The starting design was a 63-residue minibinder that laid two helices against its target, the nucleoside-triphosphatase THEP1 from Alcaligenaceae. All structures here were computed, and every effect comes from comparing predicted interfaces rather than from measurement.

Target sequence: MNDEYTGIPAAAILHDSQDHSDELLLRFAMQLKRQGLRVHGVVQAPQTLSATGARQMGIIDLADGSRLSISQDRGAGARGCCVDPGALAEASIILRRACEQGADLVVVNRFGTLETEGGGFASDLLALMSADIPVLTVVERKYLAGWRRFTGGMAAELPPSAESLREWYASLPRECEAGLEQAGEPSIRPLS

Starting design: SNRRRFRRLLRLVLRLQLVAGEKAREEVEELFEIFWRKGGNMSDEEYEALEERVERRIRSFEQ

Predicted starting complex, target first:
């Protein structure tokens, strides 16, 4: 994999079914947030099952840890998830607000079927990327072609490790030098 | 420099993709292909022409 900066300050963690990419994404985001960086966005919530065996999927807002249910996998022979448009709109408000306020990192839980088709969080991702706000998401390999089409191949693709995420983030251009952080200038906003 | 112009043009293409969605899908794919083929090795005149083209397209969807 080419380690050079790709031009879009965005990356996708390459996720296989046995990886713990959602937890990795959350841990990385919280680590940066604890360092005083402005980190916003949503991460995948742990999967739960309804009483009928339907898988319930949700996201967690990094601002307060609150959970939104955004889809259910119907399980009983249904073809894919039933997405709640209202919940997606609520999550999009979180991402749009982060774009308007500025951020040192915005995390988006997944790039998947909806985004490959121009739905879901696709518009929010484009707004963030066009504003040069660093974006990190998770992509399953079956959607990798869609991710590459969406970004024109100009964004990073990362193995699921803390080291790769750290190295990617460190490689991004900053508005300020590390030394300016210690001079008291408001070049990096702690916690916002 | 060419790196700064490359990034600027890329941001414009992402904005075109945002405002136009599916209506500009083929055009955005073409622009990405130009980026891959040229690798940022475009003259100032080439950058200017593409920037102007993309800006005009963005305006057409915002009006």

The binder's first helix set Leu10, Leu14 and Leu18 against the target's Ile8 and its helix around Leu126, while Arg7 and Arg11 formed salt bridges with the target's Asp132. The second helix followed the target from Arg149 into a loop carrying Gly152, Gly153 and Met154. Each new design was built on, and compared with, the best one so far, called the template.

The first design was p.Phe6Leu/p.Arg11His. The binder's Phe6 had rested on the target's Met154, and Arg11 had paired with Asp132. It ranked far worse, with no reliable binding pose. Histidine is shorter than arginine and mostly uncharged, so a lost salt bridge was a plausible cause, though either mutation could have contributed.

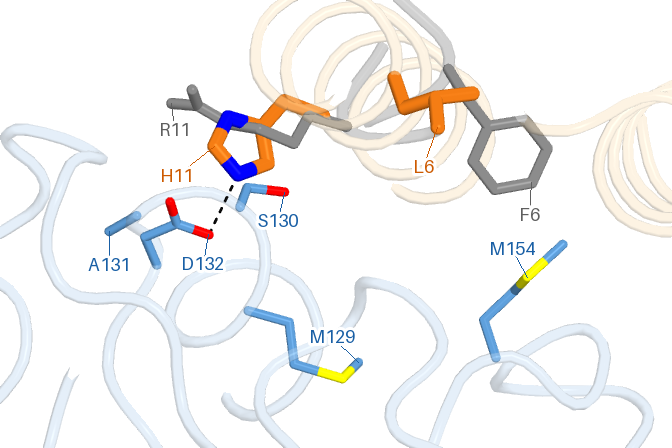
The p.Phe6Leu/p.Arg11His sites near target Asp132 and Met154, with old side chains in gray, new ones in orange and target residues in blue. The close-ups each come from a single predicted structure, whose polar contacts are dashed; a bond that most other predictions lack is treated as absent in the text.

Next, p.Arg11Val changed only the arginine that met the target's Asp132. Predicted affinity was much lower, and the binder found no convincing position. Valine has neither the reach nor the charge to engage an aspartate, which suggested that this pairing helped anchor the helix.

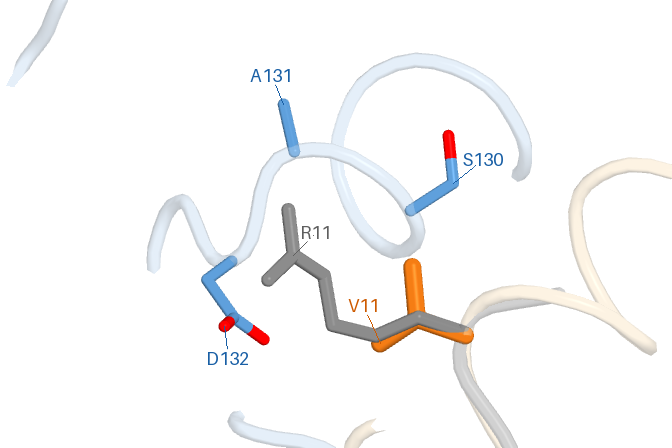
p.Arg11Val laid onto the template's pose, beside target Ser130, Ala131 and Asp132.

In p.Arg15Phe/p.Arg25Lys, the binder's Arg15 had only grazed the target's Ser130, and Arg25 had sat near the like-charged Arg149. The pair was predicted to be strongly deleterious, and no dependable pose emerged. Such marginal contacts did not explain so large a drop.

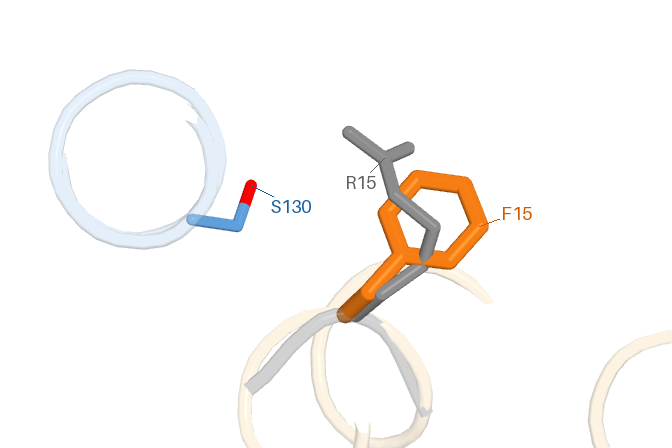
p.Arg15Phe overlaid on the template's pose, near target Ser130.

The mutation p.Glu29Gln removed the charge from a second-helix residue that had formed a salt bridge with the target's Arg149. It ranked better and became the template. Gln29 hydrogen-bonded to the backbone of Arg149 instead. An amide can donate hydrogen bonds as well as accept them, which may have suited this spot better than a carboxylate.

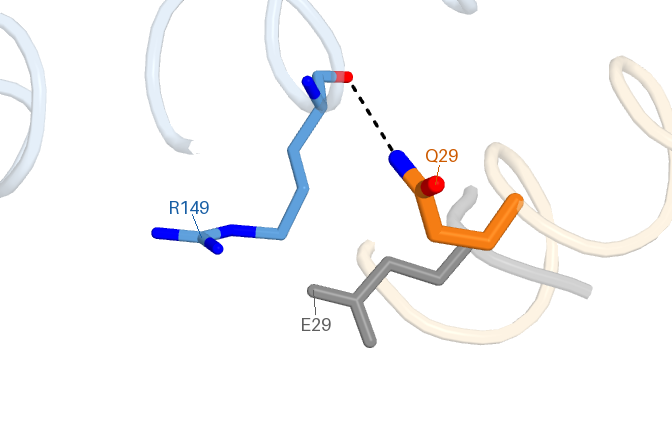
p.Glu29Gln beside target Arg149.

With p.Leu10Gln/p.Leu14Val, two first-helix leucines changed together. Leu10 had packed against the target's Gly7, Ile8 and Met154, and Leu14 against Ile8, Met129 and Ser130. The design ranked far lower and had no credible pose. A polar group at one position and a shorter side chain at the other probably weakened the hydrophobic patch around Ile8.

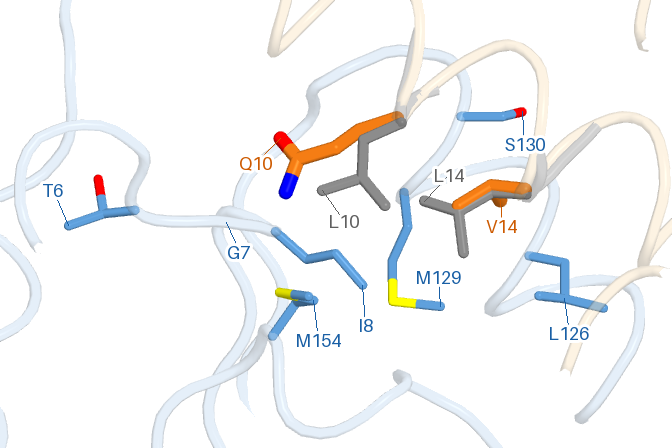
p.Leu10Gln/p.Leu14Val placed on the template's pose, with target Gly7, Ile8, Met129, Ser130 and Met154.

Then p.Leu14Tyr put a phenol ring in place of the leucine touching the target's Ile8, Met129 and Ser130. Predicted affinity fell sharply, and the binder's placement became uncertain. The larger side chain may not have fitted with its neighbors as they stood in this template.

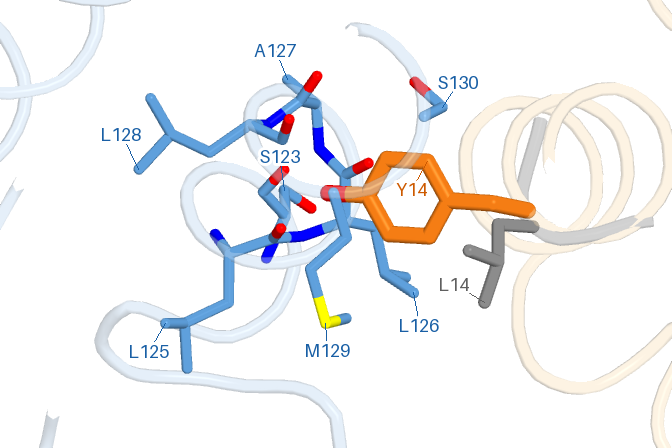
p.Leu14Tyr superimposed on the template's pose, near target Leu126, Met129 and Ser130.

The design p.Phe6Trp/p.Leu14Val enlarged Phe6, which in this template just brushed the target's Thr6, and shortened Leu14 where it met Ile8, Met129 and Ser130. It ranked much worse, without a trustworthy pose. Valine covers less surface than leucine and favors helices less, but it was never tested alone here.

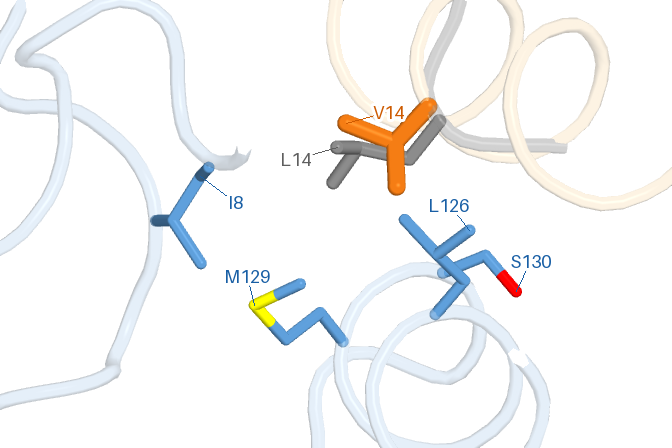
p.Leu14Val laid onto the template's pose, among target Ile8, Leu126, Met129 and Ser130.

In p.Arg11Glu/p.Asn41His, the charge was reversed on the arginine that lay against the target's Ser130 and paired with Asp132. Asn41, in a binder loop, had made no consistent target contact. The combination was predicted to be highly deleterious and gave no settled pose. Glutamate would be expected to repel Asp132, in keeping with the earlier losses of Arg11.

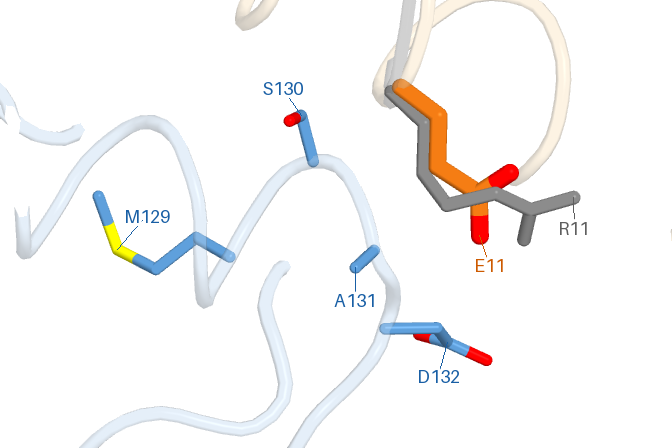
p.Arg11Glu overlaid on the template's pose, near target Ser130 and Asp132.

The design p.Asn2Asp/p.Leu14Tyr changed Asn2, which had no lasting contact with the target, along with the leucine against Ile8, Met129 and Ser130. It ranked far lower, with no well-defined pose. An extra acid near the binder's N-terminus evidently did not help the tyrosine find a fit.

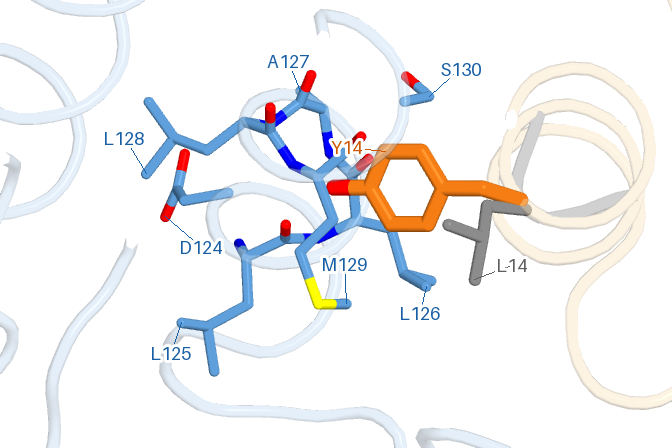
p.Leu14Tyr placed on the template's pose, beside target Leu126, Met129 and Ser130.

Both ends of the first helix changed in p.Arg3Asn/p.Leu18Asn. Arg3 had leaned on the target's Tyr5, and Leu18 on Ser123, Leu126 and Ala127. Predicted affinity was far lower, and the complex could not be modelled with confidence. A small polar residue is a poor match for leucine and alanine, making position 18 a likely, though unproven, culprit.

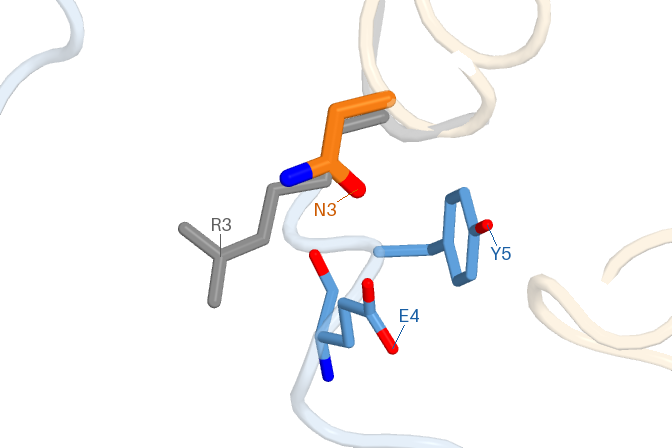
p.Arg3Asn superimposed on the template's pose, near target Glu4 and Tyr5.

On the second helix, p.Phe32Ile/p.Phe35Glu replaced two rings: Phe32 had covered the target's Thr151 and Gly152, and Phe35 had packed on Met154. This design ranked much worse and lacked a reliable pose. Losing a flat face against glycine, or bringing a charge up to methionine, could each have been responsible.

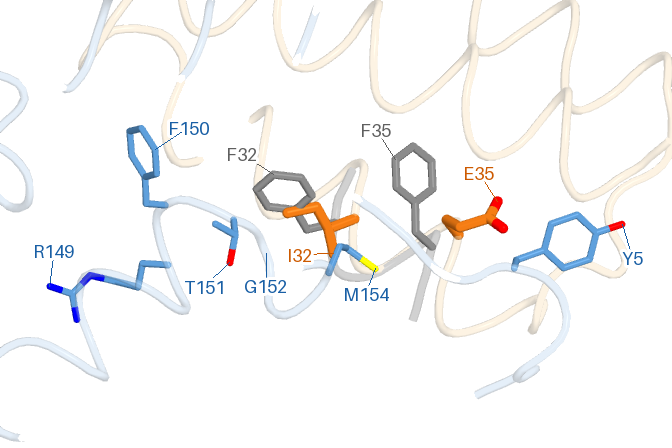
p.Phe32Ile/p.Phe35Glu laid onto the template's pose, with target Thr151, Gly152 and Met154.

The mutations p.Arg3Lys/p.Phe6Asn altered the binder's contact with the target's Tyr5 and its light touch on Thr6, respectively. They were predicted to be about neutral, and the template stayed. Lys3 skimmed the target's Glu4 and Thr6, Asn6 took over the packing on Tyr5, and Arg11 gained a hydrogen bond to the backbone of Ser130. This edge of the interface seemed able to trade one contact for another.

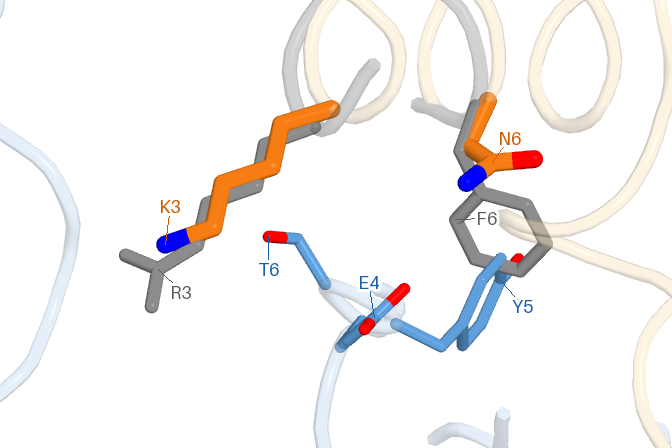
p.Arg3Lys/p.Phe6Asn beside target Glu4, Tyr5 and Thr6.

In p.Phe35Leu/p.Trp36Arg, Phe35 had rested on the target's Met154, while Trp36 had touched Gly153 and hydrogen-bonded to the backbone of Gly152. The design ranked far higher and became the template, retaining Gln29. Leu35 still packed on Met154, and Arg36 kept the Gly152 bond. Both Arg36 and the binder's Phe32 now reached Met154 too. More flexible side chains may have let the helix settle around the methionine, but neither mutation could be credited separately.

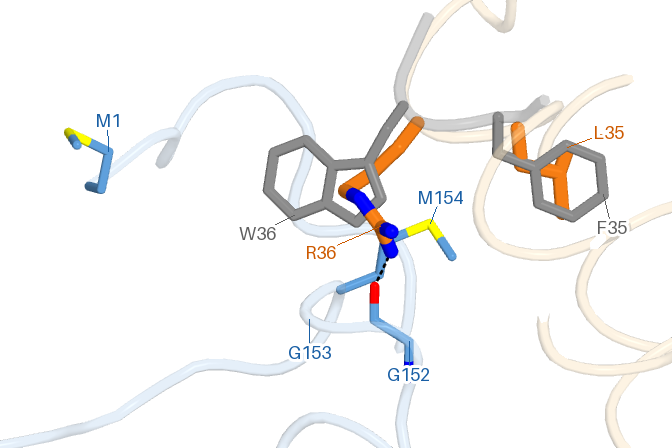
p.Phe35Leu/p.Trp36Arg near target Gly152, Gly153 and Met154.

On this template, p.Leu14Ala trimmed to a methyl group the side chain that met the target's Ile8, Met129 and Ser130. It was predicted to be strongly deleterious. Ala14 scarcely reached Leu126 and Ser130, and the binder shifted. Its Leu10 lost contact with Gly7, Arg11 stopped packing on Asp132, and Gln17 lost its hydrogen bond to the backbone of Phe150. Bulk at position 14 apparently helped hold the whole helix in place.

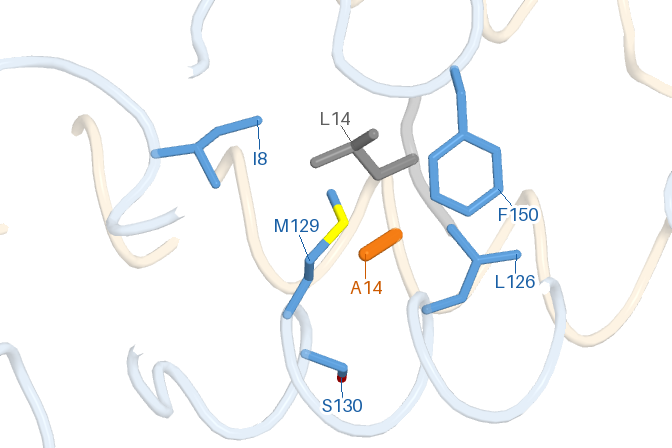
p.Leu14Ala with target Ile8, Leu126, Met129, Ser130 and Phe150.

The design p.Leu10Ile/p.Leu14Tyr changed the leucine on the target's Gly7, Ile8 and Met154 together with the one on Ile8, Met129 and Ser130. Predicted affinity was higher, and both mutations were kept. Tyr14 held the old contacts, added Leu126 and Thr151, and hydrogen-bonded to the backbone of Thr151. Ile10 stayed on Ile8 and Met154. The pose shifted, with the binder's Arg7 now packing on Gly7, while Phe32 and Arg36 left Met154. Since tyrosine had twice ranked far worse, its fit probably depended on Ile10, the changes at 35 and 36, or both.

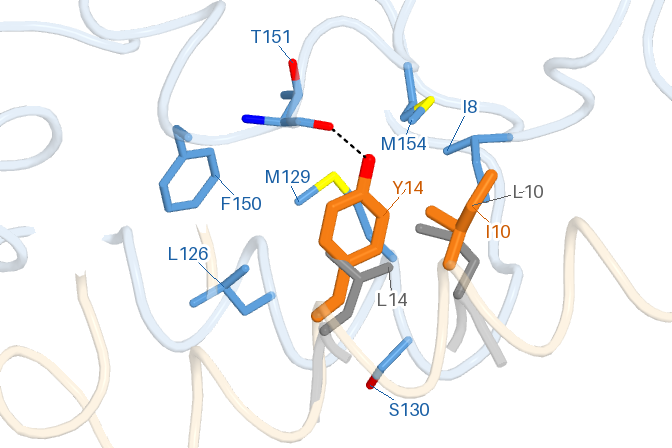
p.Leu10Ile/p.Leu14Tyr among target Ile8, Leu126, Met129, Ser130, Thr151 and Met154.

That made p.Leu10Ile/p.Leu14Tyr/p.Glu29Gln/p.Phe35Leu/p.Trp36Arg the best design overall. It ranked far better than the start and had a confidently predicted interface.

Final design: SNRRRFRRLIRLVYRLQLVAGEKAREEVQELFEILRRKGGNMSDEEYEALEERVERRIRSFEQ

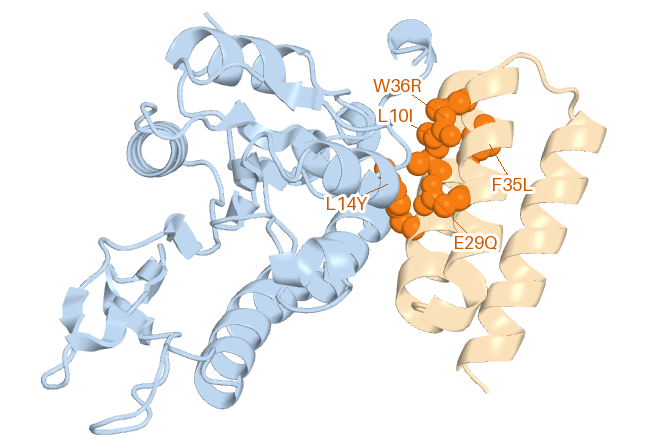
The final complex, with the target in pale blue, the binder in pale orange and side chains that differ from the start as orange spheres.

For this target, the predictions favored a hydrophobic first-helix face at binder positions 10, 14 and 18, covering the target's Ile8, Leu126, Met129 and Met154. Position 14 needed bulk: leucine served, and tyrosine ranked better only alongside Ile10, Leu35 and Arg36. Arginines at 7 and 11 met the target's Asp132, and every design replacing Arg11 ranked far worse. The binder's Gln17, Gln29 and Arg36 supplied hydrogen bonds to the target backbone at Phe150, Arg149 and Gly152, with glutamine preferred over glutamate at 29, while Phe32 lay over Thr151 and Gly152. The predictions argued against losing the positive charge at 11 or shrinking 14. Less certainly, because these came in pairs, they also disfavored polar residues at 10 and 18, removing the ring at 32 and placing an acid at 35.